# Side-chain swaps in a nanobody against Streptococcus protein STRDD12_00007

The binder covers a mostly helical surface of the UPF0342 protein STRDD12_00007 from Streptococcus, where aromatic and methionine side chains lie among polar ones beside a short loop. All structures and binding changes here are computed, not measured.

Target sequence: MSVNVYDLANALERGLRQLPEYQAVKDAKAAIQADEAAQAILTEFLHLQEHFQQAMATGQMPTEADQSAMAAVSEKIEGNPLVKAYFDQQQRLGVYIQDIEGIIFKPLQELMQND

Starting nanobody (VHH): EVQLVESGGGLVQAGGSLRLSCAASGSIPSSYIMGWYRQAPGKQRVVVASIENPYFRWYSNSVKGRFTISRDNAKNTVYLQMNSLKPEDTAVYYCWLEKKEGEDYWGQGTQVTVSS

This is the structural model for those sequences.
């Protein structure tokens, strides 16, 4: 038997690009890229997220200034319809992707359980 | 002072799911980070996940993609949704809150046991 699982994976990748959830994220990102205020908020968020990730990974707590900046950018996200929509759509797509990952990993999980 | 009360631990088979809860009460600060540590038998307590707000969450590499931390500010409660559990996840899970550098609060711990 010769199933080419890479062909199936490529077909899945193409299918994911056709999802309404995928297109919604793509459209929201394009709207941000066309708006300087939204771009600035997203850029600020990405820098703070990287800093937060690195601090937690090394066991260092974010400073009070860092915590204030994270709270402030979060309020800017909530107050900008373009950035808010982007994060809302990403969350929806993320749930879909997580479901797909569960299906893909099921054979490995079954082997590890030894049922 | 701040009190933390965990719940939701228990025994589950590998591949299963559990949801931990931690309710904070007392003198809750306006700015704080909450999260979960775990301690396996004979090992040091290690951080599992933390959350400042919904846009700023962190996960250790051992739990990324399987665990989700969330927070209900109205109830001052943090949750840890644990999916695809493995025997290696067996530990006492501690809720933790830090209001500023050096001021930590800990819950009593809840046992999670994952059988193979």
């Amino acid at each position: 038997m010769s199933v080419n699982v890479y062909d199936l994976a490529n077909a899945l990748e193409r299918g994911l690009r056709q999802l309404p959830e995928y297109q919604a994220v793509k459209d929201a990102k394009a709207a941000i890229q066309a708006d300087e205020a939204a771009q600035a908020i997203l850029t600020e968020f990405l820098h703070l997220q990287e800093h937060f990730q690195q601090a937690m990974a090394t066991g260092q707590m974010p400073t009070e200034a860092d915590q204030s900046a994270m709270a402030a950018v979060s309020e800017k996200i909530e107050g900008n319809p373009l950035v808010k929509a982007y994060f809302d759509q990403q969350q929806r797509l993320g749930v879909y992707i997580q479901d797909i990952e569960g299906i893909i990993f099921k054979p490995l999980q079954e082997l590890m359980q030894n049922d | 002072e701040v009190q933390l009360v965990e719940s939701g631990g228990g025994l589950v088979q590998a591949g299963g799911s559990l949801r931990l809860s931690c309710a904070a009460s007392g003198s809750i600060p306006s700015s704080y980070i909450m999260g979960w540590y775990r301690q396996a038998p004979g090992k040091q307590r290690v951080v599992v996940a933390s959350i400042e707000n919904p846009y700023f969450r962190w996960y250790s590499n051992s739990v990324k993609g399987r665990f989700t931390i969330s927070r209900d500010n109205a109830k001052n409660t943090v949750y840890l949704q644990m999916n695809s559990l493995k025997p290696e996840d067996t530990a006492v899970y501690y809720c933790w809150l830090e209001k500023k550098e050096g001021e930590d609060y800990w819950g009593q711990g809840t046992q999670v046991t994952v059988s193979s």

Numbering is sequential along each chain, not by an antibody scheme. Each step makes swaps in the binder and compares the result with the working design, the best so far.

Step 1. Y55R and F56Y alter CDR2. Binder Y55 lies against target F45, S74, I77 and F87 and hydrogen-bonds to E78, while binder F56 sits among target F45, L48, Q49, F52, M70 and V73. Predicted binding worsens sharply, and the starting design stays. No reliable pose emerges, so contacts cannot explain the loss, though both swaps add polarity at a largely hydrophobic patch.

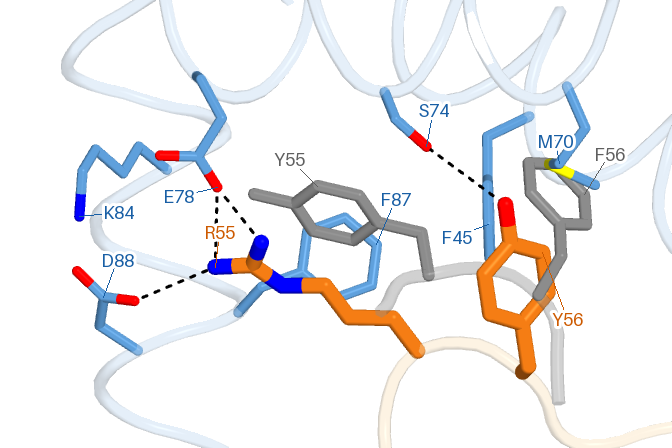
Y55R and F56Y with target F45, M70, E78 and F87, showing old side chains in gray, new ones in orange and target residues in blue. The close-ups each come from a single predicted structure, whose polar contacts are dashed; the discussion ignores those that don't recur across predictions.

Step 2. W58G removes a CDR2 tryptophan that covers target F52, Q53, M56 and A57 and hydrogen-bonds to the Q53 backbone. The swap appears beneficial to predicted binding and enters the working design. Glycine only grazes the target, but the pose shifts, bringing binder framework residue V47 onto target M56, G59 and M61. The bulky ring may have held the framework away from this loop.

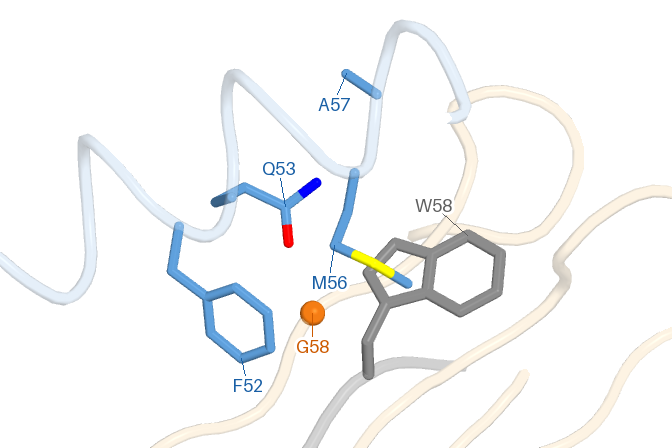
W58G with target F52, Q53, M56 and A57.

Step 3. E52F replaces a CDR2 glutamate resting on target M70, and E98R a CDR3 glutamate that brushes target Q67. Given these swaps, the model would expect improved binding, and both are carried forward. Binder F52 spreads over target Q67, M70 and A71, whereas R98 only skims target M61. A ring plausibly suits methionine better than a carboxylate does, but neither swap is tested alone.

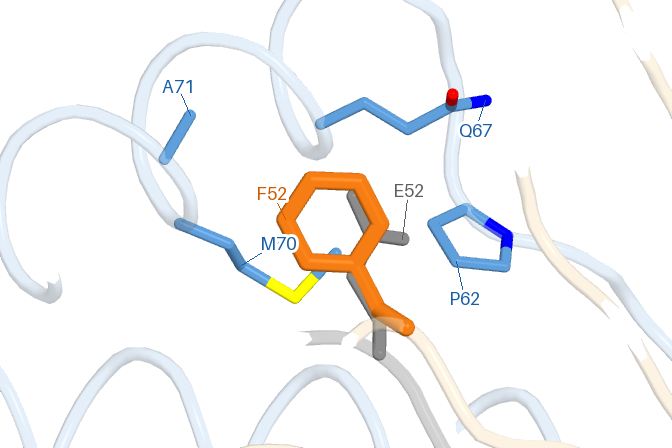
E52F with target P62, Q67, M70 and A71.

Step 4. Y55D and R57Y replace the tyrosine on target S74, I77, E78 and F87 and a CDR2 arginine whose backbone now bonds to target Q49. Compared with the working design, the variant shows a large loss of predicted affinity and is dropped. Binder D55 meets target F45 and F87 and makes a backbone bond to Q49, but loses the E78 bond. Binder Y57 makes little contact. Placing a carboxylate against aromatic rings is a likely cost.

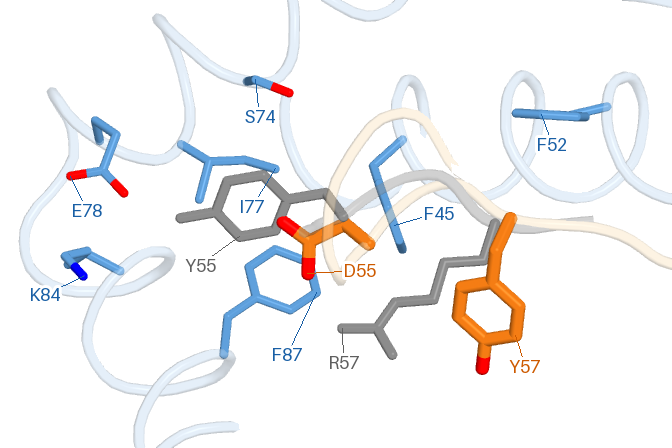
Y55D and R57Y with target F45, F52, I77, E78 and F87.

Step 5. N53D puts a charge on a CDR2 residue that hydrogen-bonds to target S74. With it in place, the target is predicted to be engaged about as well as before, and N53 stays. The aspartate finds no lasting contact, which suggests that the S74 bond contributes little.

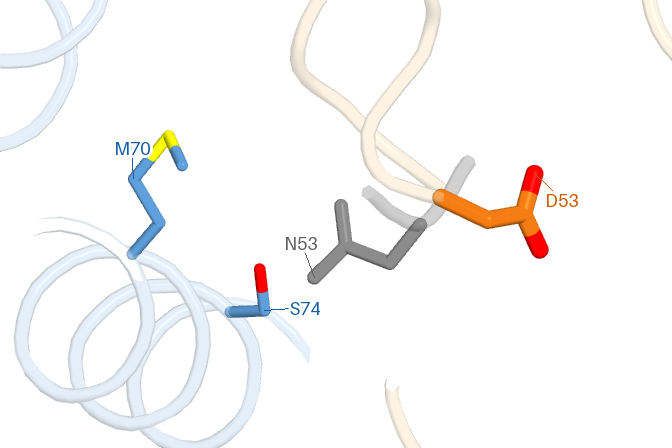
N53D with target M70 and S74.

Step 6. F56Y adds a hydroxyl to the ring seated among target F45, L48, Q49, F52, M70 and V73, and R98F replaces the arginine skimming target M61. Carrying both, the binder is expected to attach about as firmly, and neither is kept. The pose differs, with binder Y56 on target F45, L46 and Q49 and binder F98 on target F52, P62 and M70. New packing at 98 may offset what 56 gives up.

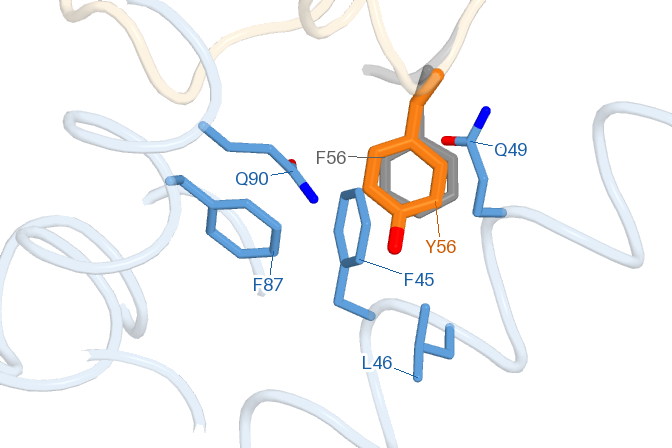
F56Y with target F45, L46 and Q49, the old binder laid onto the new pose.

Step 7. S50M lengthens a CDR2 serine touching target M56, and F56Q replaces the ring in the hydrophobic patch around target F45. Predicted binding worsens greatly, and the pair is discarded. Binder M50 reaches target F52, M56 and M61, but Q56 retains only target F45 and M70. Lost aromatic packing probably outweighs any gain.

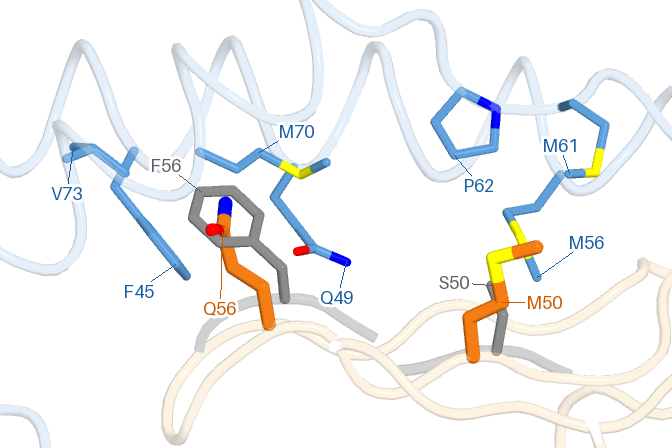
S50M and F56Q with target F45, M56, M61, M70 and V73.

Step 8. F56Q alone changes the same ring, with binder S50 intact. It appears strongly detrimental to predicted binding, so F56 stays. The glutamine again loses target L48, Q49, F52 and V73. This swap suffices for a loss like that of step 7, probably because a flexible polar amide fills the patch poorly.

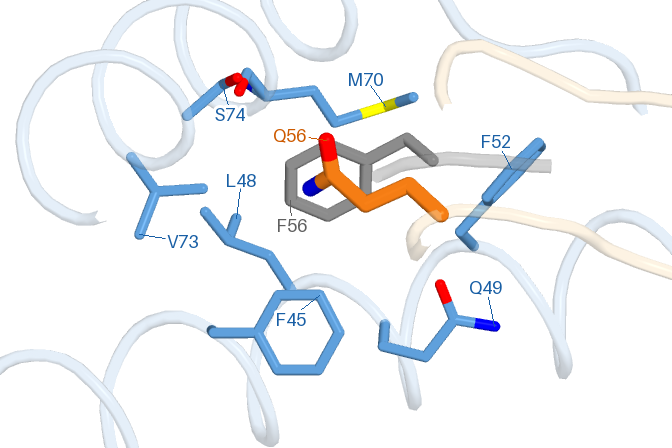
F56Q with target F45, L48, Q49, F52, M70 and V73.

Step 9. F52S and Y55I remove the binder rings lying on target Q67, M70 and A71 and on target S74, I77, E78 and F87, respectively. Given the pair, the model would expect diminished binding, and it is set aside. Binder S52 keeps only target M70, while I55 touches target F45 and F87 and cannot hydrogen-bond to E78. Reduced coverage at either position could be responsible.

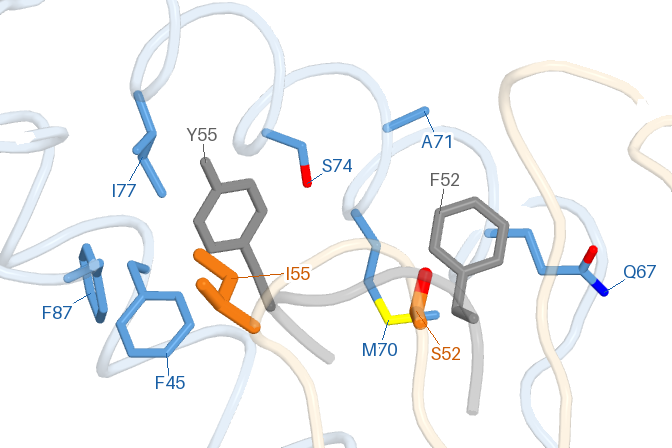
F52S and Y55I with target F45, Q67, M70, I77 and F87.

Step 10. I33L reshapes a CDR1 residue on target M61 and P62, and P54R replaces a CDR2 proline without stable target contact. Relative to the working design, the variant gains predicted affinity, and both swaps are adopted. Binder L33 lies on target P62 and Q67. Binder R54 forms salt bridges with target E78 and D88 and a hydrogen bond to Q91, despite the like charge of nearby K84. Binder Y37 and S50 also reach target M61, and R98 bonds to the target P62 backbone. Either charge pairing or a closer fit at the loop could explain the gain.

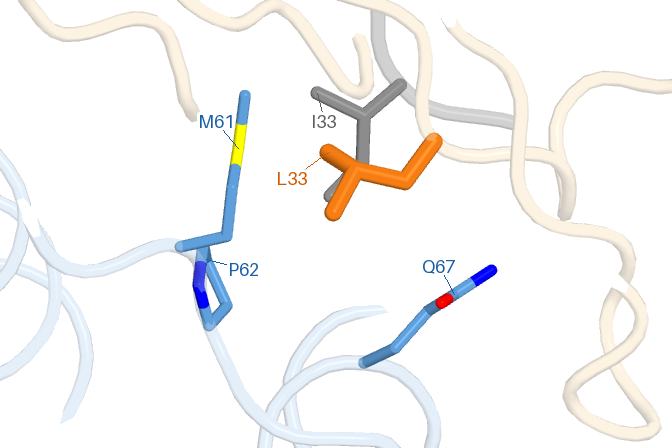
I33L with target M61, P62 and Q67.

Step 11. Y32D changes a CDR1 tyrosine that grazes target Q67, and R57T the arginine whose backbone now bonds to target Q53. With these in place, modelled engagement is about as good as before, and the working design stands. Binder D32 has no persistent contact, and T57 bonds through its backbone to target Q49. A backbone bond probably asks little of the side chain.

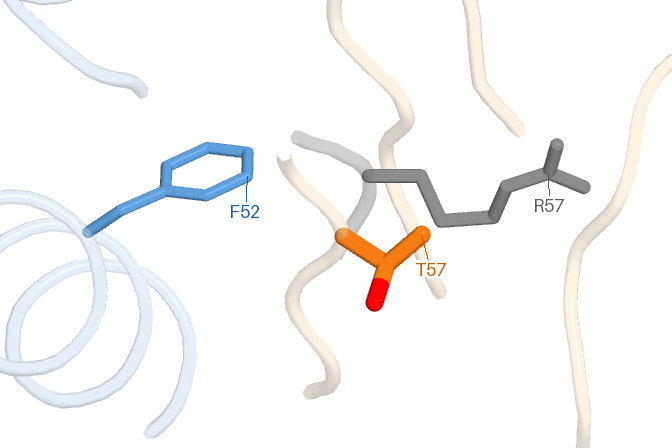
R57T with target F52.

Step 12. P29G alters a CDR1 proline with no steady partner, and G58A adds a methyl group where the binder lightly touches target F52, Q53 and M56. The variant is expected to attach with similar firmness and is not retained. Binder G29 stays free, and A58 packs against those same target residues, while binder V47 and S50 lose target M61. Gains and losses may cancel.

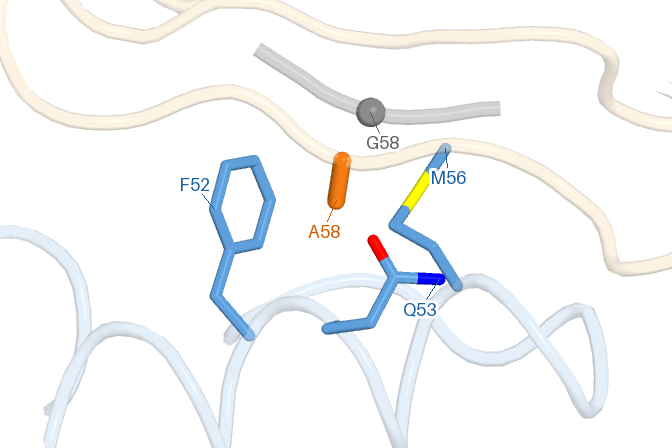
G58A with target F52, Q53 and M56.

Step 13. S50D charges the serine lying against target M56 and M61. Predicted binding worsens, so S50 remains. The aspartate keeps only target M56, and binder V47 loses target G59 and M61. A carboxylate is probably costly to bury beside methionines and seems to loosen the loop's fit.

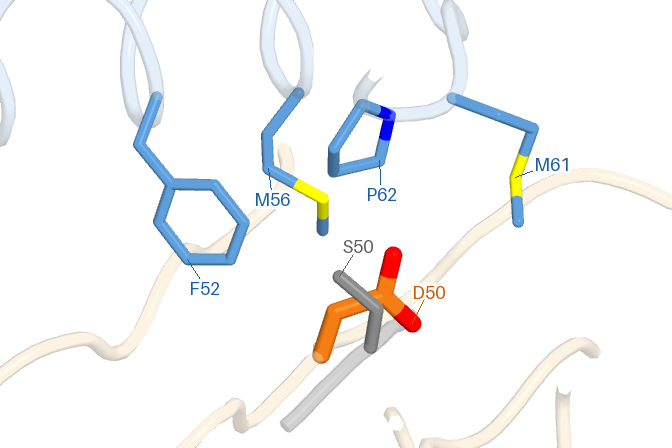
S50D with target F52, M56, M61 and P62.

Step 14. S31N in CDR1 and E101D in CDR3 change residues lacking consistent target contact. The pair appears inconsequential for predicted binding and is left out. Binder N31 remains free and D101 just brushes target E64, as might be expected at the interface margin.

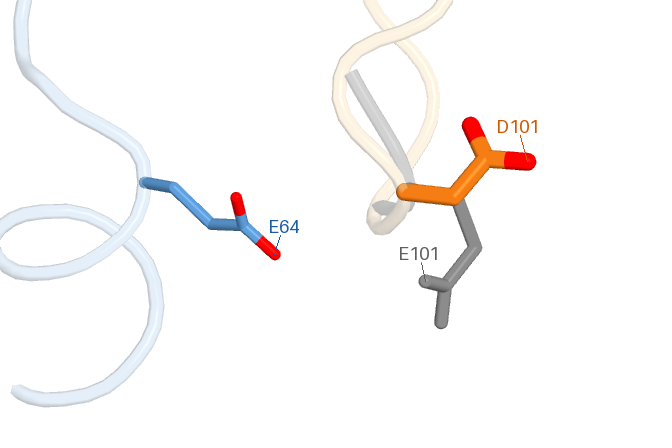
E101D with target E64, the old binder laid onto the new pose.

Step 15. G35A enlarges a CDR1 glycine grazing target M61, and R54Y replaces the arginine paired with target E78, D88 and Q91. Given both, the model would expect essentially unaltered binding, and the working design is unchanged. Binder A35 still grazes target M61, while Y54 holds no lasting contact. The salt bridges thus look dispensable, which cautions against crediting them with the gain in step 10.

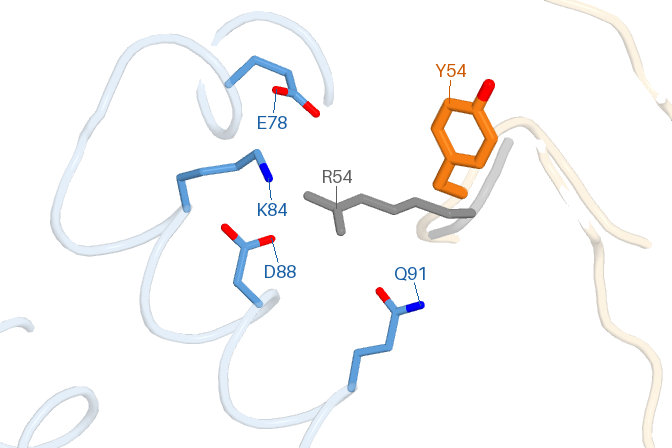
R54Y with target E78, K84, D88 and Q91.

Step 16. Y32D, at the tyrosine skimming target Q67, is combined with E103D, at a CDR3 residue without a steady partner. Against the working design, the variant shows about the same predicted affinity and is not adopted. Neither aspartate settles on the target, suggesting that both positions are peripheral.

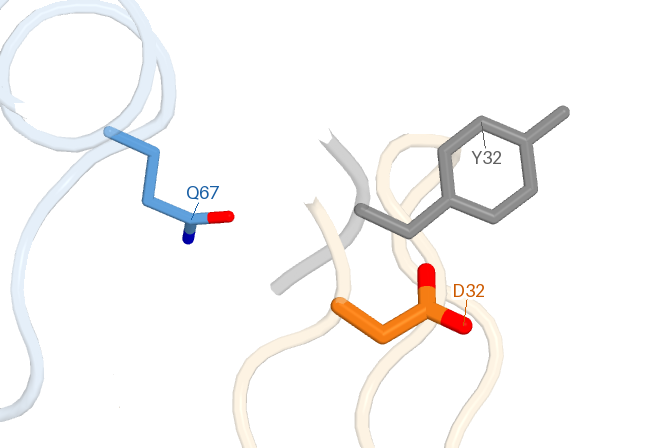
Y32D with target Q67.

Step 17. S31N alone changes the CDR1 serine that makes no regular contact. With it in place, the target is engaged about as well in the model, and S31 stays. The asparagine brushes target A71, apparently too lightly to matter.

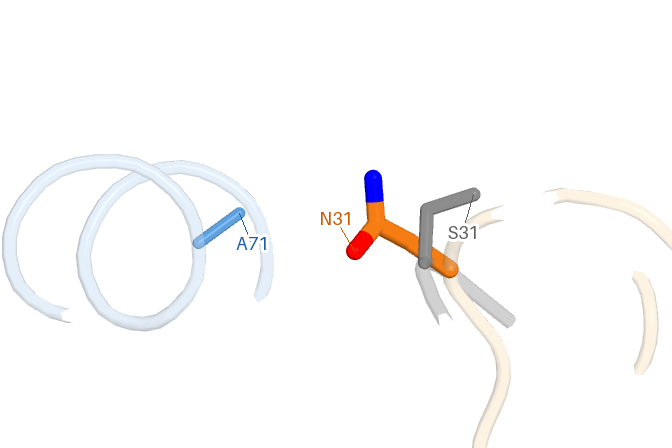
S31N with target A71.

Step 18. F52V shrinks the binder ring on target Q67, M70 and A71, and G58V enlarges the glycine beside target F52, Q53 and M56. Carrying both, the binder is predicted to attach less firmly, and the pair is dropped. Binder V52 touches target F52 and M70 but loses Q67 and A71. Binder V58 presses on the glycine's neighbors, while binder Y37 and V47 lose target M61. Lost ring coverage and renewed bulk at 58 may both contribute.

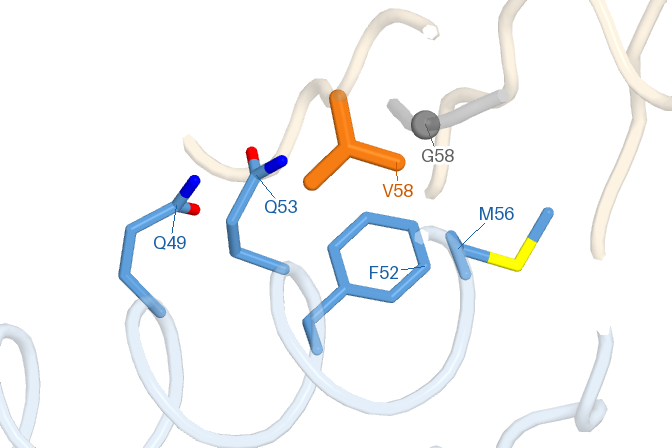
G58V with target Q49, F52, Q53 and M56.

The best design overall comes from step 10 and carries I33L, E52F, P54R, W58G and E98R. Its predicted binding is far better than that of the start, and its interface is modelled with confidence.

Final sequence: EVQLVESGGGLVQAGGSLRLSCAASGSIPSSYLMGWYRQAPGKQRVVVASIFNRYFRGYSNSVKGRFTISRDNAKNTVYLQMNSLKPEDTAVYYCWLRKKEGEDYWGQGTQVTVSS

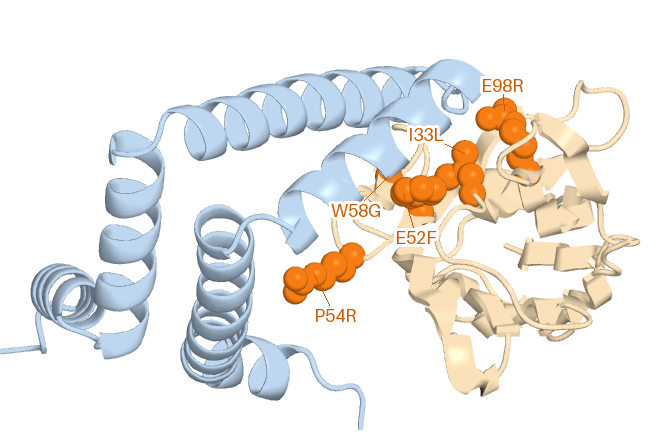
The final complex, with the target in pale blue, the binder in pale orange and side chains that differ from the start as orange spheres.

Against this target, the predictions favor an aromatic core in CDR2. The clearest case is phenylalanine at binder position 56, in the patch formed by target F45, L48, F52, M70 and V73. Tyrosine at 55, combining packing with a bond to target E78, and phenylalanine at 52, over target M70, also look favored, although the evidence for both comes from paired swaps.

The predictions further favor glycine or alanine at binder 58 and an uncharged residue such as serine at 50. These appear to let the framework around binder V47 meet target M56 and the adjoining loop, which binder L33, Y37 and W96 also contact. Binder positions 31, 32, 53, 54, 101 and 103 tolerate at least some change. The choices to avoid are glutamine at 56, aspartate at 50, tryptophan at 58 and, probably, a charge at 55.